# Single swaps in a minibinder against a probable chorismate pyruvate-lyase

The starting design was a 71-residue minibinder that laid its second and third helices across strands and neighbouring loops of a probable chorismate pyruvate-lyase from Cellvibrionaceae. All structures and outcomes here were computed, not measured, and real binding may differ.

Target sequence: MPTPTSPREPFWHPASHLAWQLPRALSPWLTDQGSLTARLISHSDDQFAVKLLRQGWARTHTSELRLLGVNAKHKMLVREVVLQGRGESWVFARSLIPYSSLNGKLKALRNLDNRPLGALLFQDPDMTREPIEIAAISAHNQYVDGDYLNNEDGQVWGRRSLFRLQGNPLLVSEVFLPAFVASL

Starting design: NEEEDGEEGDKKLFELLEEYAKEYGYTEDEYEPYAESIKLLKKNGVKNAVIKEQLKEIAEYLAEIKKLQQQ

In silico complex, binder last:
Amino acid sequence: MPTPTSPREPFWHPASHLAWQLPRALSPWLTDQGSLTARLISHSDDQFAVKLLRQGWARTHTSELRLLGVNAKHKMLVREVVLQGRGESWVFARSLIPYSSLNGKLKALRNLDNRPLGALLFQDPDMTREPIEIAAISAHNQYVDGDYLNNEDGQVWGRRSLFRLQGNPLLVSEVFLPAFVASL
Amino acid sequence: NEEEDGEEGDKKLFELLEEYAKEYGYTEDEYEPYAESIKLLKKNGVKNAVIKEQLKEIAEYLAEIKKLQQQ
């Protein structure tokens, strides 16, 4: 048999449904309600960087559209980055921002370049966050480029949150990569 | 390689975007953001081979969206 391929979309579950199944060291990171970016900067001893992989209109998944309350015809800004700490790839992050959300303070998202999205989101007192969803993602899943997974047979863990800023939704997903897990 | 990621390779990326725009009837609102995305990705060191695959994925997706808009 060829190497199996998984669906392109992970199976996301509410964090409350998985609480006792999460890896002990990673659980505080998967369930943290604060700024992941700020926490990663501290964990890296200020050796933090953002590597841009994709920014523009790209294909979305059905559950992403459902969470955002839009259909497939809706224009979407998709941003994918790797958050790096101490020169290693720590987190793959995927953000979906409906074009209808690119107003007010969120207009800056068009021009983030290599700046971290989380810094913008957590500065606004009107920012809200719906309950976190968590997924176990197989090393064979194509959701994350396999080069970041180092061809390991295990699985990685991701989370996603629906944020609303001034009433405008955006979806942020973060996958903790093997090098990050090794740093814990 | 150097030829693929140099000025000639960049020209081919923009030509590819133009071909997709003509084939799928991109509006200015659709074309301009992708042209800016190419520039942004190049500024951030993304290889042209990667950008080319992303353009192909987008073209396939926009073709699907255009069909839905005609319903």

On binder helix 2, Tyr34 rested against target Trp57, and Ser37 hydrogen-bonded to the backbone of target Gln55. Binder Leu40 and Leu41 covered target Leu52, while binder Lys43 and Asn44 made polar contacts with target Asp113.

On binder helix 3, Gln54 hydrogen-bonded to the backbone of target Leu53, and Ile58 and Leu62 met target Trp57. Binder Glu57 and Glu64 formed salt bridges with target Arg54 and Arg59, respectively. Binder Tyr61 lay over target Ala58 and Arg59, and the end of the helix reached target Lys73.

## 1. Tyr34Gln

The swap was Tyr34Gln, on helix 2, and the predicted verdict was strongly stabilizing for binding. Glutamine only grazed target Trp57, where the tyrosine ring had rested. However, the backbone of binder Glu30 gained a hydrogen bond to that tryptophan, and binder Asp29 reached target Tyr99 and Arg110. Removing the bulky ring may have let the start of the helix settle against the target. This candidate became the parent, the design on which further swaps were made.

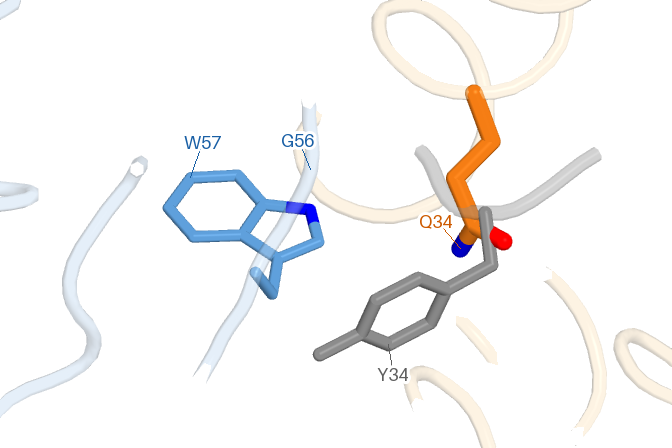
Tyr34Gln beside target Gly56 and Trp57, with the old side chain gray, the new one orange and target residues blue. Here and below, any dashes link polar atoms that lie close in one sampled model; only those that persist from model to model count as bonds in the text.

## 2. Gln54Met

The Gln54Met candidate, altered on helix 3, was predicted to bind far less tightly than the parent. Glutamine had bonded to the backbone of target Leu53 and leaned on target Arg54. Methionine is similar in size but lacks the amide, a plausible cause, although no reliable pose emerged to check this against.

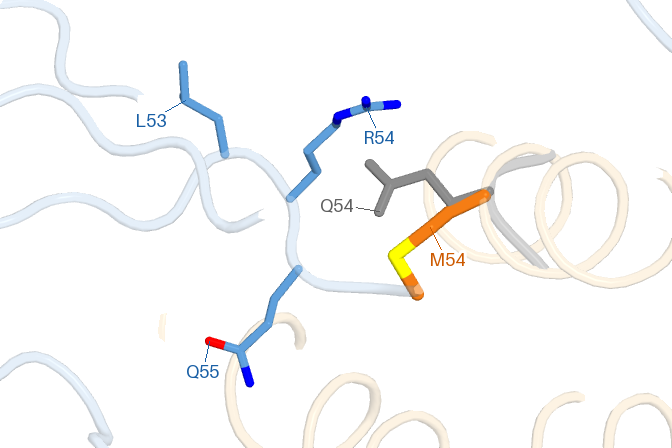
Gln54Met, overlaid on the parent's pose, near target Leu53, Arg54 and Gln55.

## 3. Gln54Leu

Gln54Leu was evaluated next, and the result was modelled as a much looser binder than the parent. Its placement on the target was uncertain. A leucine side chain cannot hydrogen-bond to the backbone of target Leu53, which suggested that hydrophobic contact was no substitute here.

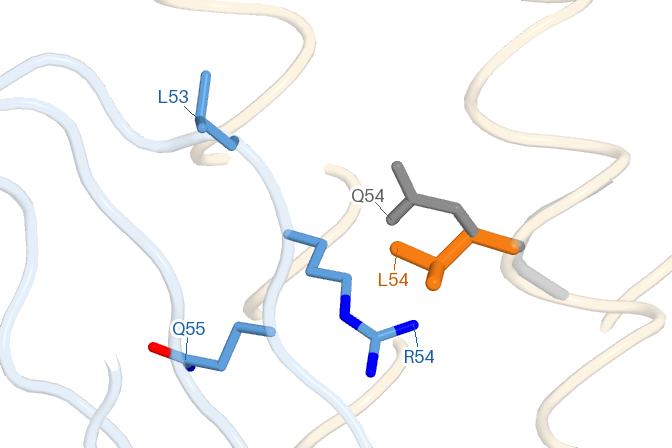
Gln54Leu, superimposed on the parent's pose, with target Leu53, Arg54 and Gln55.

## 4. Gln54Glu

Within the binder, Gln54Glu sharply decreased predicted affinity relative to the parent. Glutamate formed a salt bridge with target Arg54 but lost the bond to the backbone of target Leu53. It has nearly the shape of glutamine without the side-chain hydrogen-bond donor, so donation probably mattered more than an added charge pair.

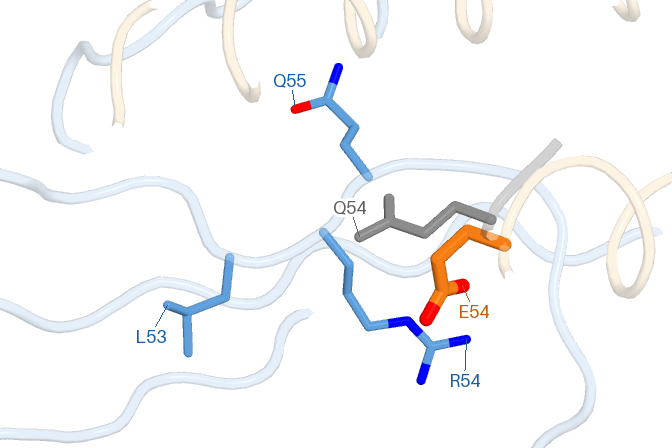
Gln54Glu next to target Leu53, Arg54 and Gln55.

## 5. Pro33Ile

The binder with Pro33Ile, on helix 2, was predicted to outbind the parent. Proline had hardly reached target Trp57 and Arg110, whereas isoleucine sat against both. The salt bridge to target Arg110 also passed from binder Asp29 to Glu36. The larger hydrophobic side chain probably filled spare room, and removing proline may have steadied the helix. The swap was carried forward with Tyr34Gln.

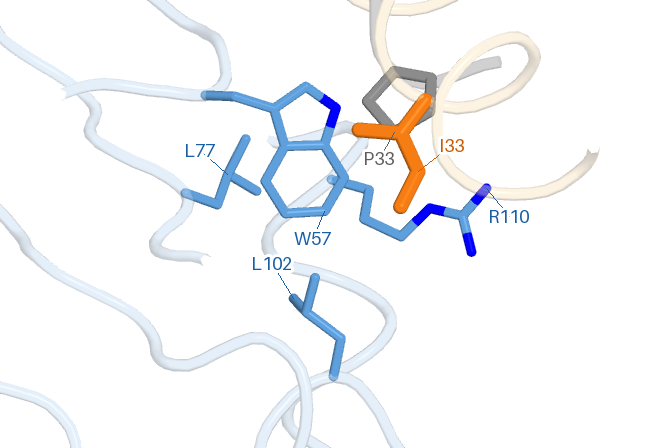
Pro33Ile among target Trp57, Leu77, Leu102 and Arg110.

## 6. Gln54Phe

For Gln54Phe, the computed verdict was strongly destabilizing for binding compared with the new parent. No dependable arrangement of the complex was found. The ring offered no replacement for the bond to target Leu53 and may also have crowded the strand.

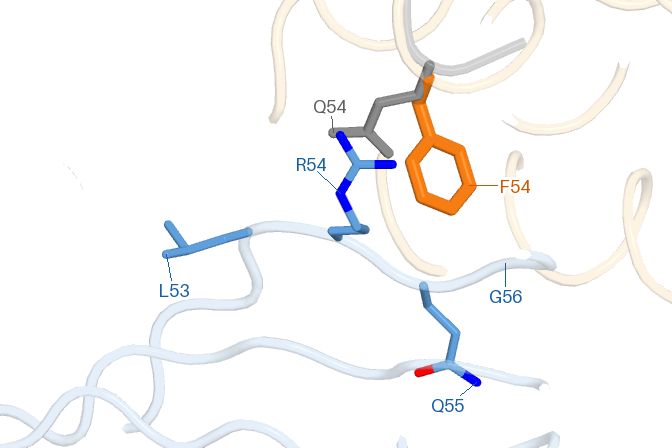
Gln54Phe, placed on the parent's pose, along target Leu53 to Gly56.

## 7. Gln54His

The Gln54His candidate was expected to hold the target much less tightly than the parent did. It could not be positioned with confidence, leaving its contacts unknown. Histidine can donate a hydrogen bond, but its rigid ring perhaps could not present the donor to target Leu53 as glutamine had.

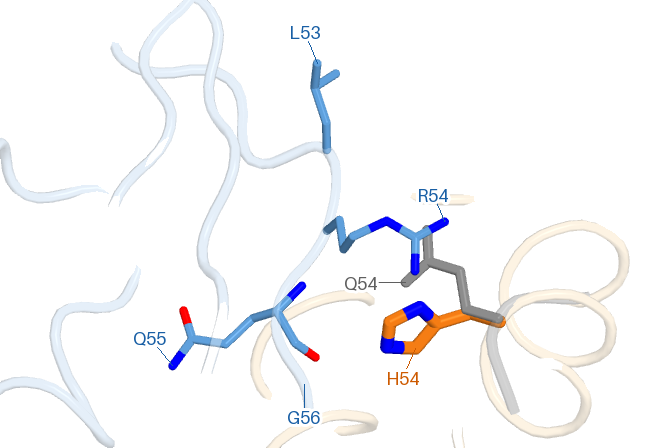
Gln54His, overlaid on the parent's pose, beside target Leu53 to Gly56.

## 8. Leu41Trp

Evaluation of Leu41Trp, on helix 2, gave a far looser predicted binder than the parent. Leucine had touched target Leu52 and Arg54, and tryptophan kept only the former. Farther along the helix, binder Glu30 lost its bond to target Trp57, and the salt bridge to target Arg110 reverted from binder Glu36 to Asp29. The large indole may have disturbed the seating of the whole helix.

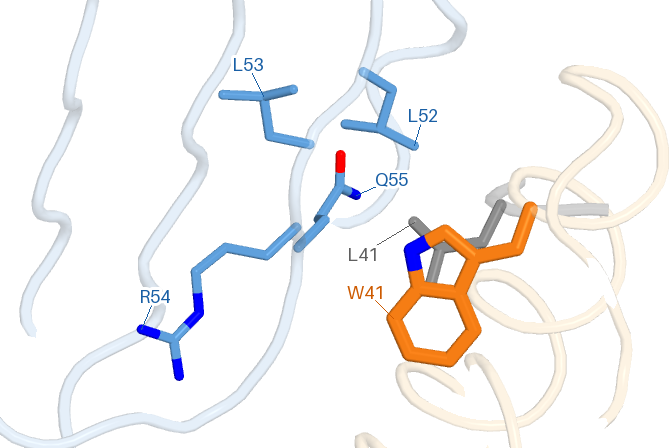
Leu41Trp facing target Leu52 to Gln55.

## 9. Tyr61Glu

On helix 3, Tyr61Glu left predicted affinity about where the parent had it. In the parent, tyrosine lay against target Trp57, Ala58 and Arg59 and bonded to the backbone of target Met76. Glutamate gave up the Trp57 and Met76 contacts but made a backbone hydrogen bond and a salt bridge with target Arg59. Gains apparently offset losses, and the swap was not kept.

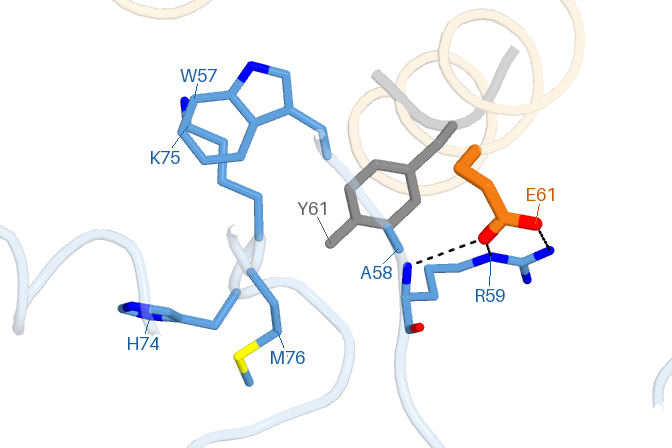
Tyr61Glu with target Trp57 to Arg59 and His74 to Met76.

## 10. Tyr61Phe

The binder with Tyr61Phe was predicted to underperform the parent by a wide margin. The ring still met target Ala58 and Arg59, but lost its contact with target Trp57 and, lacking the hydroxyl, its bond to target Met76. Together with the glutamate result, this suggested that the position needed a polar group able to engage the target backbone.

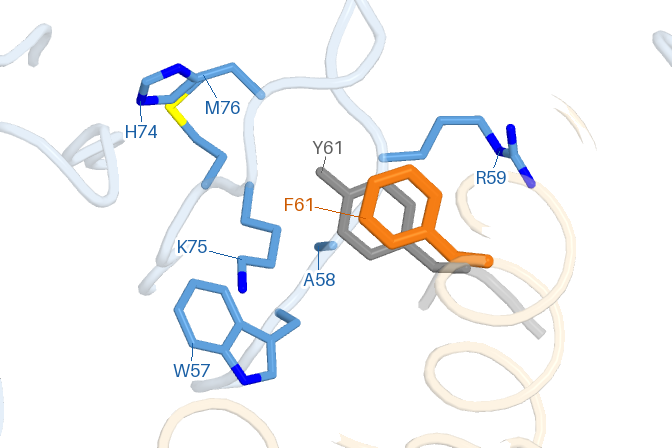
Tyr61Phe near target Trp57, Ala58, Arg59 and Met76.

## 11. Gln54Trp

The swap was Gln54Trp, and the prediction was a severe destabilization of binding relative to the parent. No trustworthy pose resulted. The indole was probably too bulky to bring its donor to the backbone of target Leu53, consistent with a need for glutamine's slender amide.

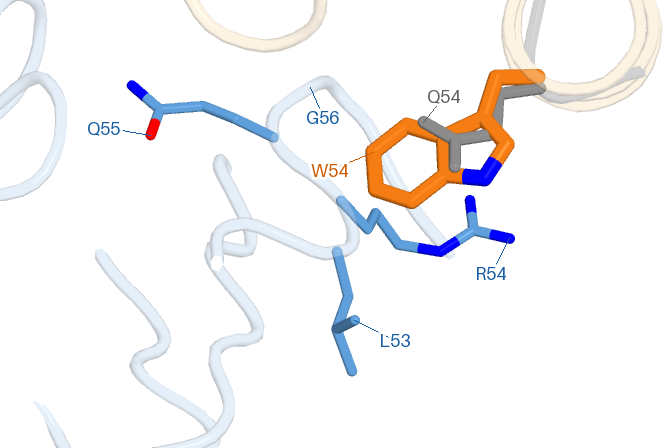
Gln54Trp, superimposed on the parent's pose, by target Leu53 to Gly56.

## 12. Glu60Gln

The Glu60Gln candidate was computed to bind about as tightly as the parent. Both side chains merely brushed target Arg59 from helix 3, so the charge at this peripheral position seemed to contribute little. The parent was retained.

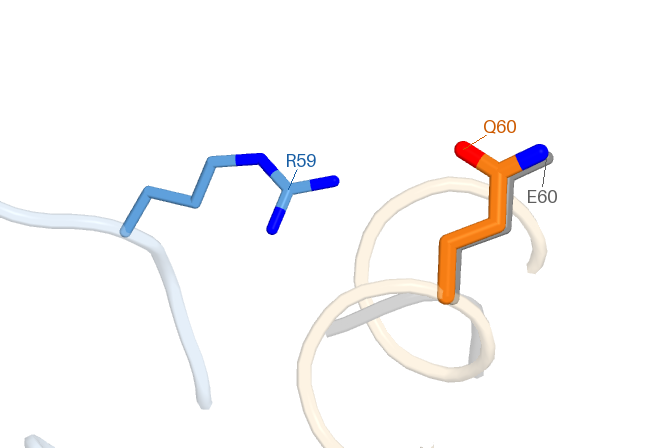
Glu60Gln and target Arg59.

## 13. Leu40Asp

Next came Leu40Asp, on helix 2, which was modelled as a much looser binder than the parent. Leucine had rested against target Asn111 and Asp113, while aspartate found no consistent partner. The binder shifted, losing its salt bridges to target Arg110 and Arg59 and a hydrogen bond to target Asp113. Lost packing and repulsion from that target aspartate were both plausible causes.

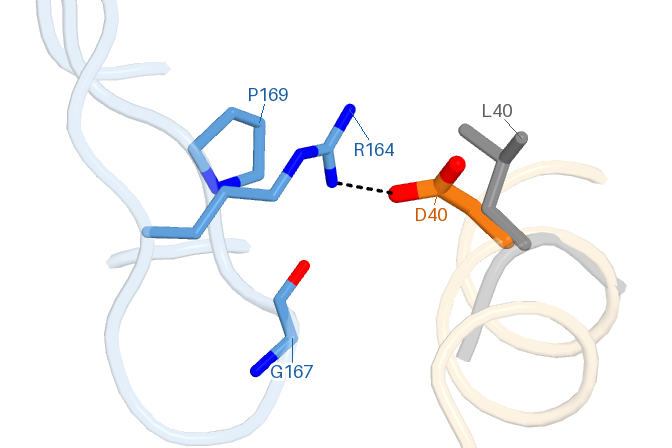
Leu40Asp, with the parent overlaid on the candidate's pose, near target Arg164, Gly167 and Pro169.

## 14. Ser37Thr

Within helix 2, Ser37Thr lowered predicted affinity below the parent's. Threonine still touched target Gln55 but lost serine's hydrogen bond to its backbone. Binder Glu30 also lost its bond to target Trp57, and binder Leu41 its contact with target Arg54. The added methyl group may have pushed the helix away from the strand.

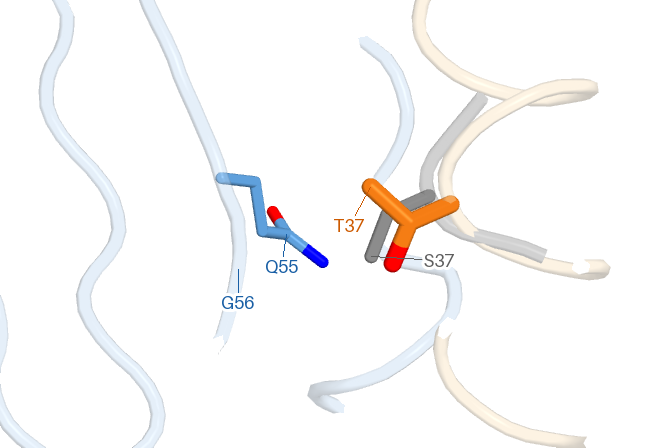
Ser37Thr beside target Gln55 and Gly56.

## 15. Ile65Glu

The binder with Ile65Glu, late in helix 3, fell far short of the parent in predicted binding. Isoleucine had lain against target Lys73, which glutamate scarcely reached despite its complementary charge. Binder Tyr61 and Leu62 also lost their contacts with target Met76 and Lys75, respectively. The hydrocarbon stem of target Lys73 seemed to favor a nonpolar partner here.

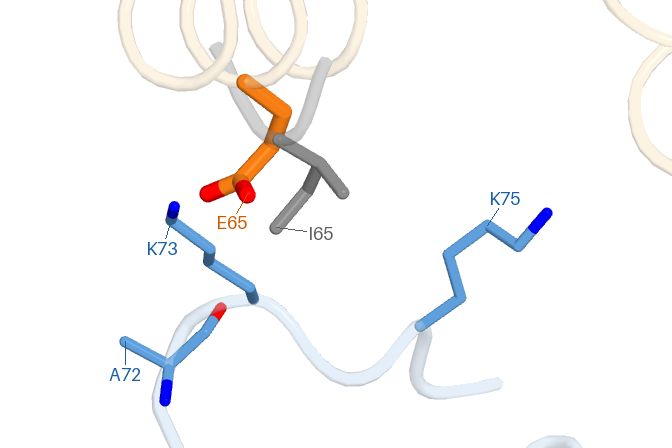
Ile65Glu with target Ala72, Lys73 and Lys75.

## 16. Glu64Gln

For Glu64Gln, on helix 3, the computed verdict was neutral for binding, and the parent stayed. The salt bridge to target Arg59 gave way to a glancing contact, and binder Ser37 lost its bond to the backbone of target Gln55. Neither interaction appeared essential, which pointed to bulk as the likelier problem with Ser37Thr.

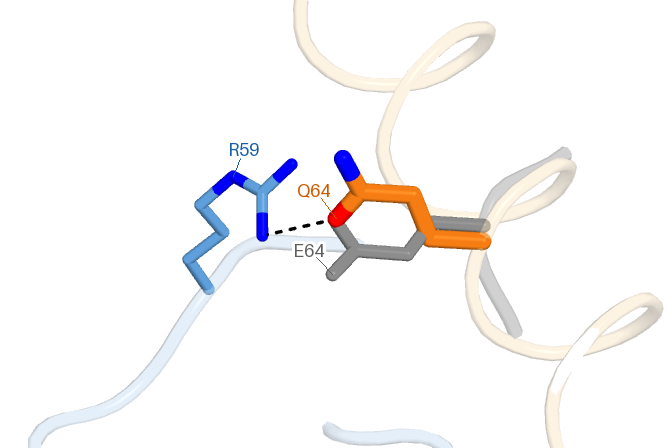
Glu64Gln next to target Arg59.

## 17. Ile58Ser

The Ile58Ser candidate, altered on helix 3, was predicted to bind more tightly than the parent. Serine kept isoleucine's contact with target Trp57 and added a hydrogen bond to its backbone. Binder Ile33 reached target Leu77, binder Gln34 settled against target Trp57, and binder Tyr61 bonded to the backbone of target His74, though binder Ser37 lost its bond to target Gln55. A small polar side chain probably allowed a closer fit along the strand. The swap was kept.

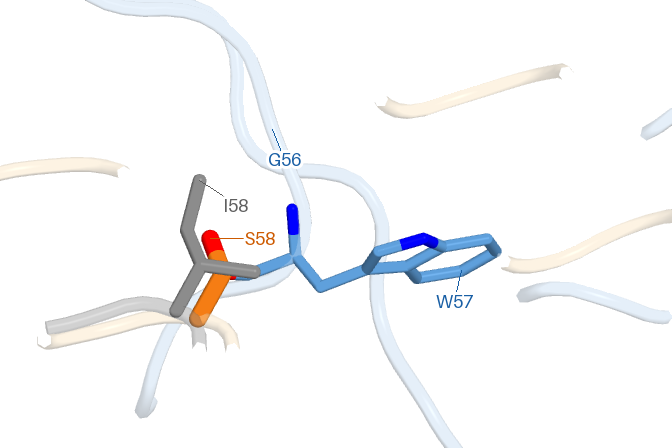
Ile58Ser beside target Gly56 and Trp57.

## The resulting design

The best design was Pro33Ile/Tyr34Gln/Ile58Ser. It ranked far above the start in predicted binding, and its interface was modelled with confidence.

Final sequence: NEEEDGEEGDKKLFELLEEYAKEYGYTEDEYEIQAESIKLLKKNGVKNAVIKEQLKESAEYLAEIKKLQQQ

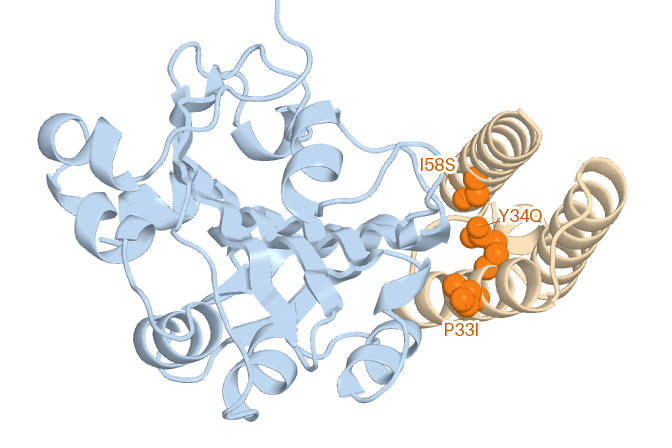
The final complex, with the target pale blue, the binder pale orange and the side chains changed by Pro33Ile/Tyr34Gln/Ile58Ser as orange spheres.

## What the target wanted from a binder

The predictions favored two helices fitted closely around target Trp57, with polar side chains bonding to nearby target backbone. On binder helix 3, that meant glutamine at 54, a small hydroxyl-bearing residue at 58, and a hydrogen-bonding group at 61, where tyrosine and glutamate served about equally. On helix 2, they preferred isoleucine to proline at 33, glutamine to tyrosine at 34, and serine to threonine at 37. Aliphatic side chains suited binder positions 40, 41 and 65, while the charge at either 60 or 64 was dispensable.

The predictions argued against adding bulk at binder positions 37 or 41, placing acidic residues at 40 or 65, removing the hydroxyl of Tyr61, and every tested replacement of Gln54.